The target is a transporter-associated domain-containing protein from Enterobacterales, and the sequence here may be just one domain of it. The site spans several strands and their neighbouring loops, mixing hydrophobic side chains with many acidic ones.

Target sequence: MLEAIAGEFPDEDETPDIIADGDGWLVKGGADLHSLEQALDCQELVSPTADYASLAGMLLSHSGHMPTAGDVVELHNLRFEIIEVSDYRIELVRITKLSDELEV

The binder is a 119-residue nanobody, which starts as: EVQLVESGGGLVKPGGSLRLSCAASGFSVGDNAMFWFRQAPGKEREFVSAISRSGVLFYADSVKGRFTISRDNAKNSLYLQMNSLRAEDTAVYYCVTLLRIFDRGNFYWGQGTLVTVSS

This is the structural model for those sequences.
């Protein structure tokens, strides 16, 4: 059993789906929405009626088409900035909260 | 083998400038998203800037207008021009890329270069 040595060196396991990055998060498109809600401390991303379970699925359902790098989607008081896409996949999204002046 | 080697860090006074470089090997800088991250002592690492494979630029709000990311595909290198440096910019700066191996995207990190902004 080698679990005690995992993660001893920084940056060796830099493949998580959700990475906190200061005032935001860097998130792979395939990240699970339940996990994303936990990381963001929100409850607005998982929908009981939705047929999607991933960040990419939610964004595609909202947009109705594949986005391009640089596109921004704003919903649930979050800003989703598309960093990278492949031919048929949202690869990476940067998420920040819209927060500063939006709550009146 | 994927390698990212940062250089150009050092000690600089507030208001000064530095230019960081990252030499990449084992993949093409122009075909992949490239990133700068930083980590101050005792803090979590944070996003600084990115350039997508298509050349779209991204910046954290804290550095927007002061830092400029760029790349040179012929030299397979990534750069960060840092102007108007502040004490809070003190950190180890990392060059990072996202590469797909088989069906998984993995982040690859350089060793980092230290930037110290102090009077």

Every structure and binding effect below is computed, not measured. Numbering runs sequentially along each chain rather than following an antibody scheme.

At the start, the binder's F35, F37, F58 and F107 cover a hydrophobic patch that includes the target's L26, I83 and L92. Binder R53 and R100 form salt bridges with target E84 and E91. Each candidate is compared with the parent sequence, meaning the best design so far.

## Candidate 1: N106H

Would N106H hurt the binder's grip on the target?

Result: No, it is predicted to improve it, and the change is kept. In CDR3, histidine rests against target T15 just as asparagine does. Elsewhere, binder D61 no longer sits near target D23, which may ease repulsion, but the local contacts don't explain the gain.

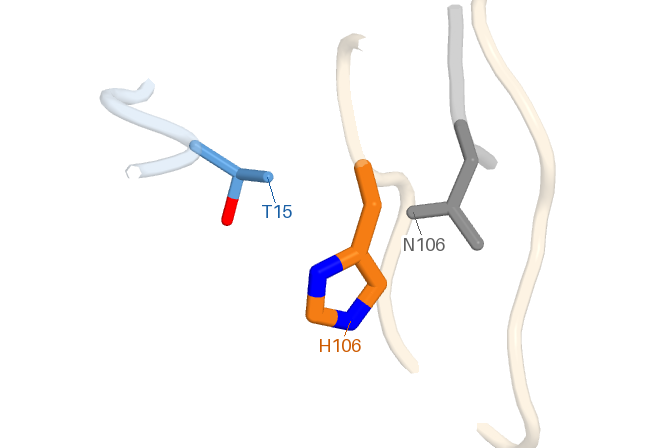
N106H beside target T15, with the old side chain gray, the new one orange and the target's residues blue. Each close-up shows one of several predicted models, with close polar atoms joined by dashes; the text counts only contacts that most of the models share.

## Candidate 2: H106D

Is there any binding penalty from H106D?

Result: Yes, a predicted penalty, so histidine stays. Aspartate gives up most of the contact with target T15. In this parent sequence, it seems to bring a charge without finding a partner for it.

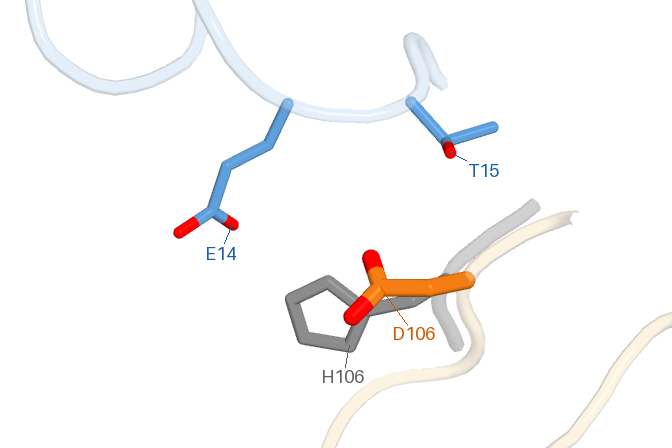
H106D with target E14 and T15.

## Candidate 3: R53Y

Does R53Y compromise binding relative to the parent sequence?

Result: Yes, modelled binding suffers. In CDR2, tyrosine keeps the packing and backbone hydrogen bond with target E84, but loses arginine's hydrogen bond to the V85 backbone and its contact with S86. A long, flexible donor probably reaches this strand better than a rigid ring.

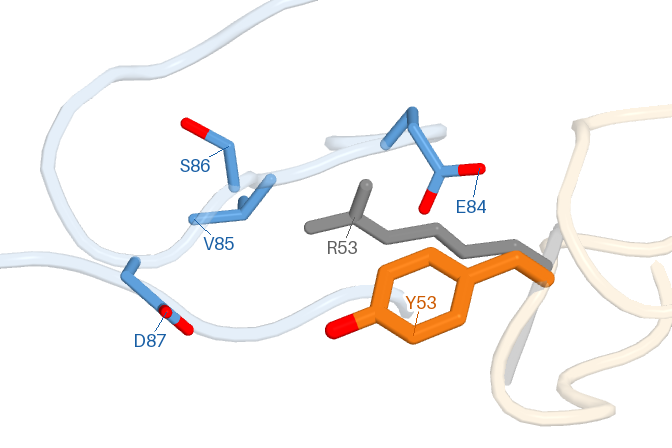
R53Y with target E84, V85, S86 and D87.

## Candidate 4: G105L

In what direction, if any, would G105L move binding?

Result: Upward, by prediction, and L105 joins the parent sequence. This CDR3 position keeps its backbone hydrogen bond to target K28 and now also lies against K28 and E91. Charged side chains have nonpolar stems, and covering them plausibly outweighs the contacts lost elsewhere with target L26 and T15.

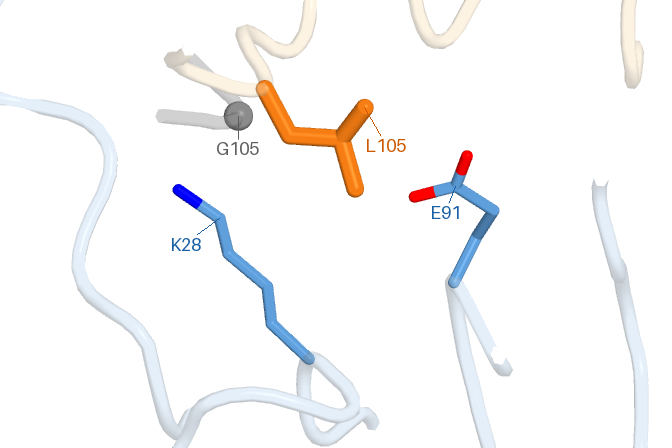
G105L with target K28 and E91.

## Candidate 5: N32R

If only stronger binding earns a place, does N32R qualify?

Result: It doesn't; predicted binding goes down. A positive charge in CDR1 near target E84 looks attractive, but arginine, like asparagine, only grazes it and forms no salt bridge. The contacts leave the decline unexplained.

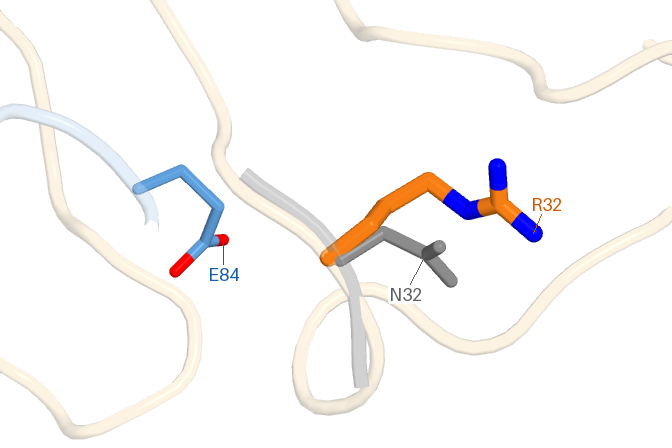
N32R with target E84.

## Candidate 6: R53Y

With L105 in place, does R53Y favour binding or disfavour it?

Result: It disfavours it in the model, and arginine stays. Tyrosine again holds on to target E84 but loses the bond to the V85 backbone. A new contact between binder F58 and target A69 apparently cannot make up the difference.

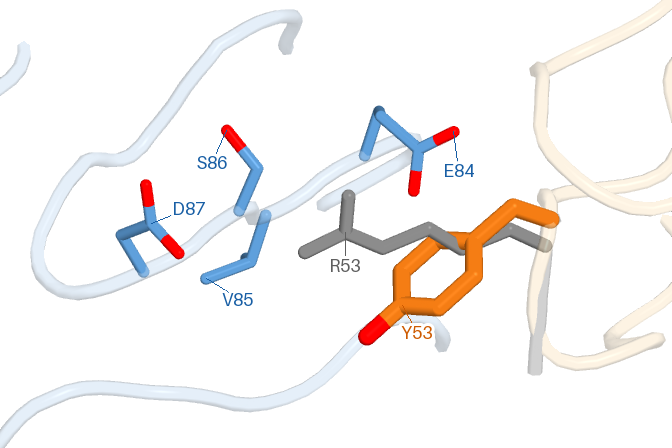
R53Y alongside target E84 through D87.

## Candidate 7: F58H

Would F58H loosen the binder's hold?

Result: Yes, it is expected to weaken binding. This CDR2 phenylalanine spreads across target G70, E81, I82 and I83. Histidine gains a hydrogen bond to E81 but lets go of G70 and I82, while binder R53 loses its bond to target V85. Broad nonpolar coverage appears to be worth more here than the new polar contact.

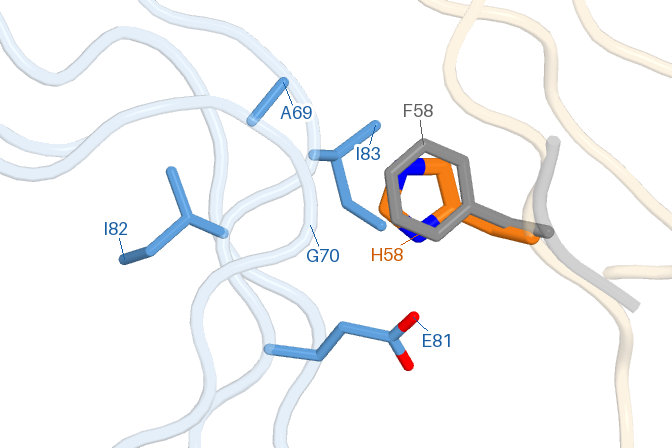
F58H with target A69, G70, E81, I82 and I83.

## Candidate 8: S52G

Does S52G carry a binding penalty?

Result: Yes, the prediction shows one. Both residues only brush target I83 and E84, so the cause may be indirect. Glycine could make CDR2 more mobile, and over in CDR3, R100 and L105 lose their packing against target R89 and E91, respectively.

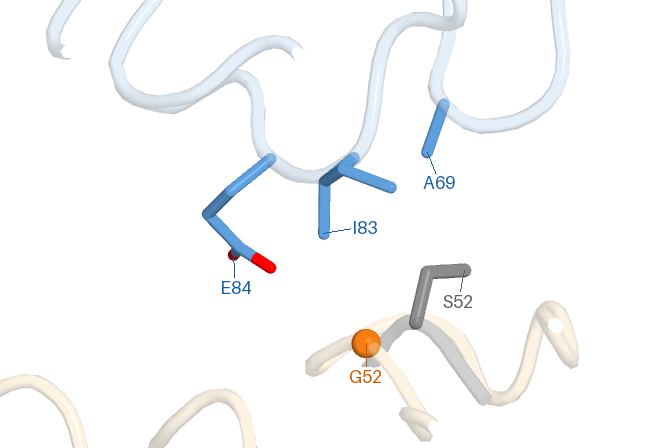
S52G with target A69, I83 and E84.

## Candidate 9: R100Q

Does R100Q compromise binding?

Result: No, it roughly matches the parent sequence in predicted binding, and R100 stays. This CDR3 arginine pairs with target E91 but sits near the positively charged R89. Glutamine trades both attraction and repulsion for a hydrogen bond to R89. Meanwhile, binder R53 picks up a salt bridge with target E91 and drops its bond to V85. The gains and losses seem to cancel.

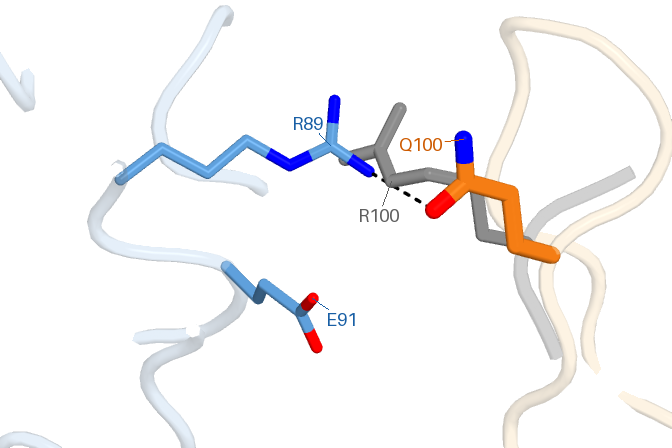
R100Q with target R89 and E91.

## Candidate 10: L57T/H106D

Which way, if any, would L57T/H106D move binding?

Result: Upward in the model, and both changes carry forward. Position 57 in CDR2 has no lasting target contact before or after. At 106, a histidine leaning on target E12 gives way to an aspartate that hydrogen bonds to T15's side chain and backbone and forms a salt bridge with K28.

H106D alone fares worse in candidate 2, so the neighbouring L105 may have repositioned the loop. Still, L57T arrives alongside it, and neither change can take sole credit.

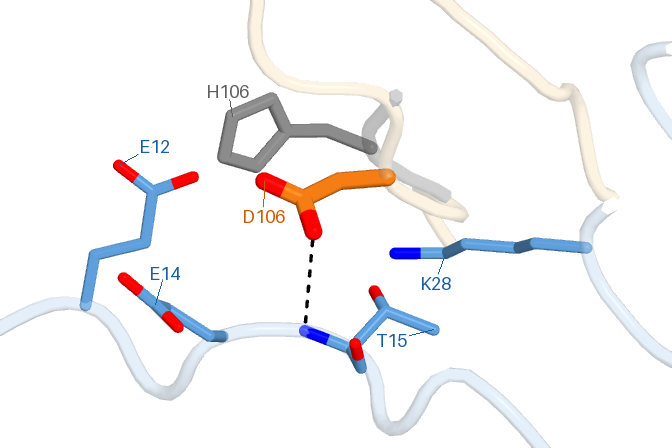
H106D with target E12, E14, T15 and K28.

## Candidate 11: F107L

Does F107L qualify as an improvement in binding?

Result: It qualifies; computed binding goes up, and L107 is kept. Leucine preserves this CDR3 position's packing and backbone hydrogen bond with target T15. Yet it loses contact with I19 and L92, and binder D106 loses its salt bridge. The contacts don't account for the gain, though a smaller side chain might let the loop settle more comfortably.

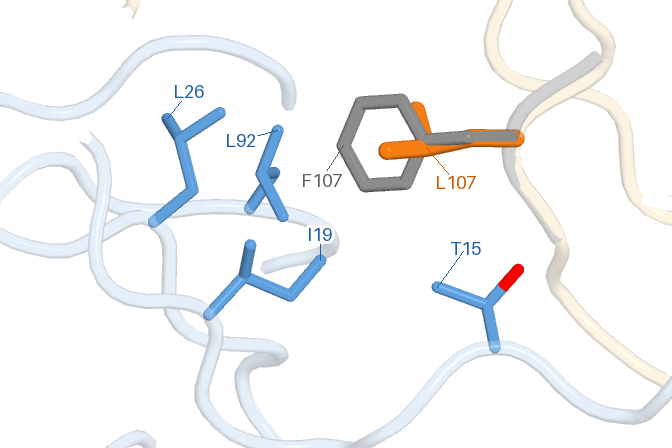
F107L with target T15, I19, L26 and L92.

## Candidate 12: R53K

Does R53K favour binding or disfavour it?

Result: Neither, the prediction suggests, so R53 remains. Lysine loses the salt bridge with target E84 but keeps the other contacts, including the hydrogen bond to the V85 backbone that tyrosine misses. That bond may matter more than the charge pairing.

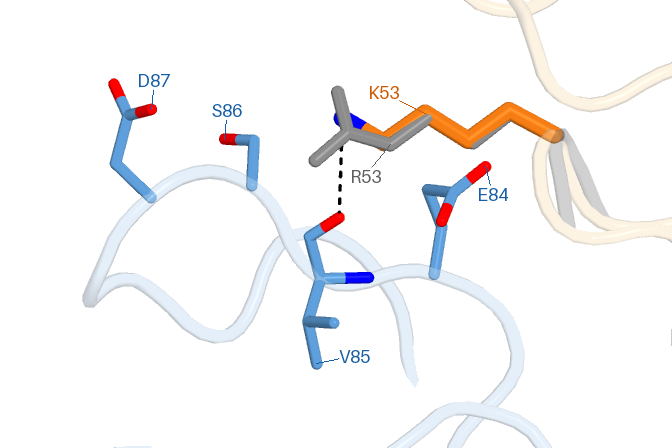
R53K with target E84, V85, S86 and D87.

## Candidate 13: L107V

Would L107V hurt the binder's grip?

Result: Yes, predicted binding is far weaker. Valine keeps leucine's contacts with target T15, but next door, binder D106 loses both of its hydrogen bonds to that residue. Valine branches close to the backbone, unlike leucine or phenylalanine, and may bend the loop out of position.

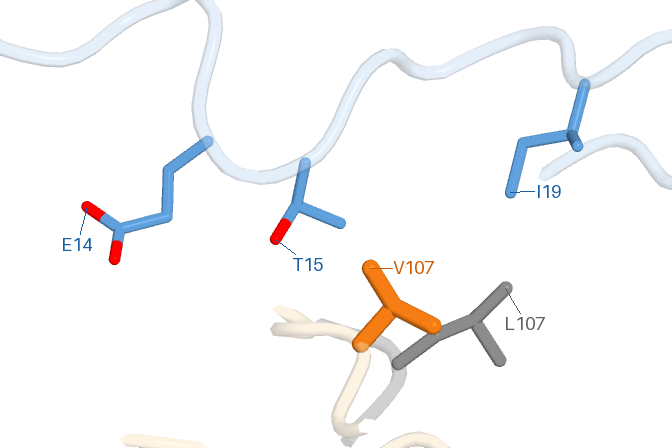
L107V with target E14, T15 and I19.

## Candidate 14: L105Y

Any binding penalty from L105Y?

Result: Yes, a large one in the model. Tyrosine keeps the backbone bond to target K28 but no longer nestles against it. Binder R100 also loses its salt bridge with target E91, although D106 regains one with K28. The ring is probably too bulky for a spot that suits leucine.

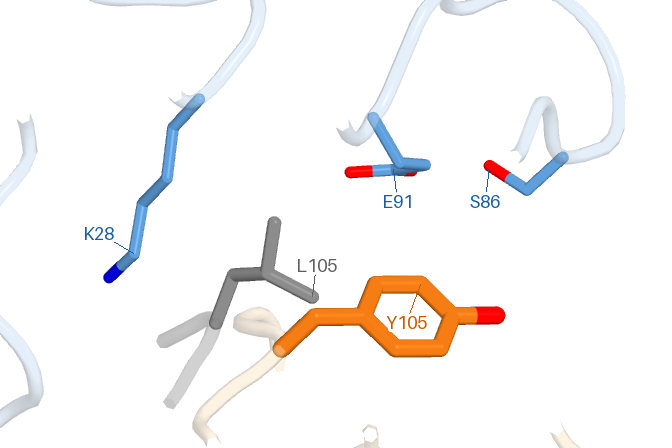
L105Y with target K28, S86 and E91.

## Candidate 15: A33R

Does A33R compromise binding relative to the parent sequence?

Result: Yes, severely, according to the prediction. This CDR1 alanine sits against target E84 and makes a backbone hydrogen bond to it. With arginine, the binder cannot be placed reliably, so its contacts are unknown. A likely reading is that there is no room for a long side chain, however complementary its charge.

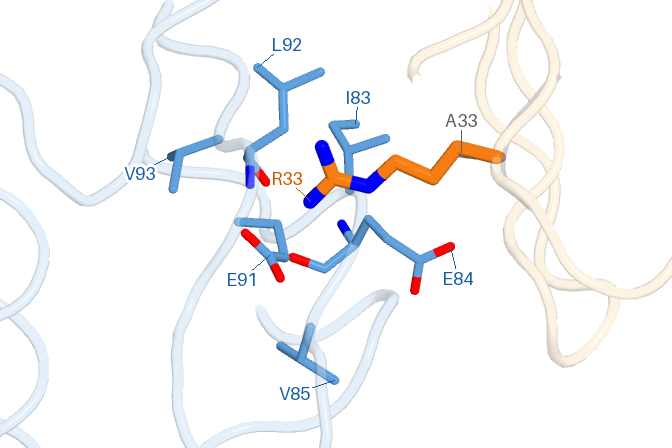
A33R laid onto the parent sequence's pose, with target I83 through V85 and E91 through V93.

## Candidate 16: R53T/L98T

In what direction, if any, would R53T/L98T move binding?

Result: Sharply downward, by prediction. T53 hydrogen bonds to target E84 but loses the salt bridge and the bond to V85. In CDR3, T98 still touches target L92 but no longer reaches E84. Farther away, framework F47 loses its backbone pairing with target D21. Shortening two side chains around E84 may unsettle the whole interface, but the blame cannot be divided between them.

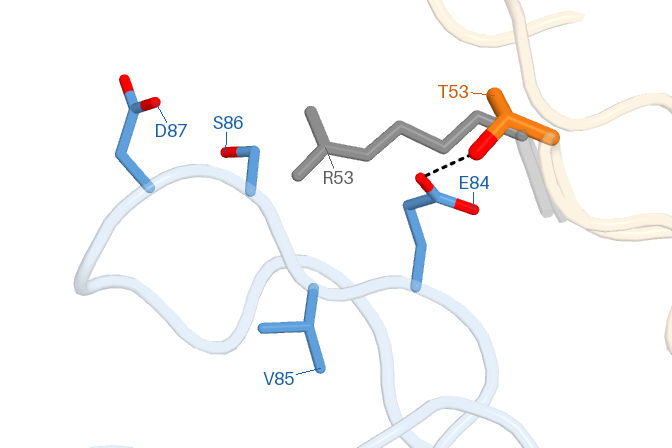
R53T with target E84, V85, S86 and D87.

## What this target wants

The best design is candidate 11, which carries L57T/G105L/N106D/F107L relative to the start. Its predicted binding is far better, and its interface is modelled with confidence.

Final sequence: EVQLVESGGGLVKPGGSLRLSCAASGFSVGDNAMFWFRQAPGKEREFVSAISRSGVTFYADSVKGRFTISRDNAKNSLYLQMNSLRAEDTAVYYCVTLLRIFDRLDLYWGQGTLVTVSS

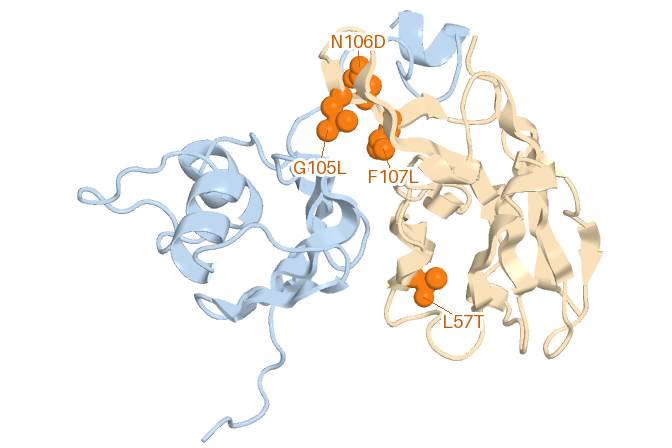
The whole final complex, with the target pale blue, the binder pale orange and side chains that differ from the start as orange spheres.

The predictions favour nonpolar coverage of the target's strands, supplied by binder F35, F37, F58 and L98, with phenylalanine preferred over histidine at 58. Beside target E84 and V85, they favour a small residue at binder position 33 and a long hydrogen bond donor, arginine or lysine, at 53.

In CDR3, they favour leucine at 105, against target K28 and E91, and at 107, against T15. Between the two, aspartate hydrogen bonds to T15, though it is favoured only in the company of L105 and T57. Position 100 accepts arginine or glutamine.

The changes to avoid, by these predictions, are tyrosine at 53 or 105, valine at 107, glycine at 52 and paired threonines at 53 and 98. Arginine at 32 or 33 is also disfavoured: even on this acidic site, a positive charge appears to need both room and a partner within reach.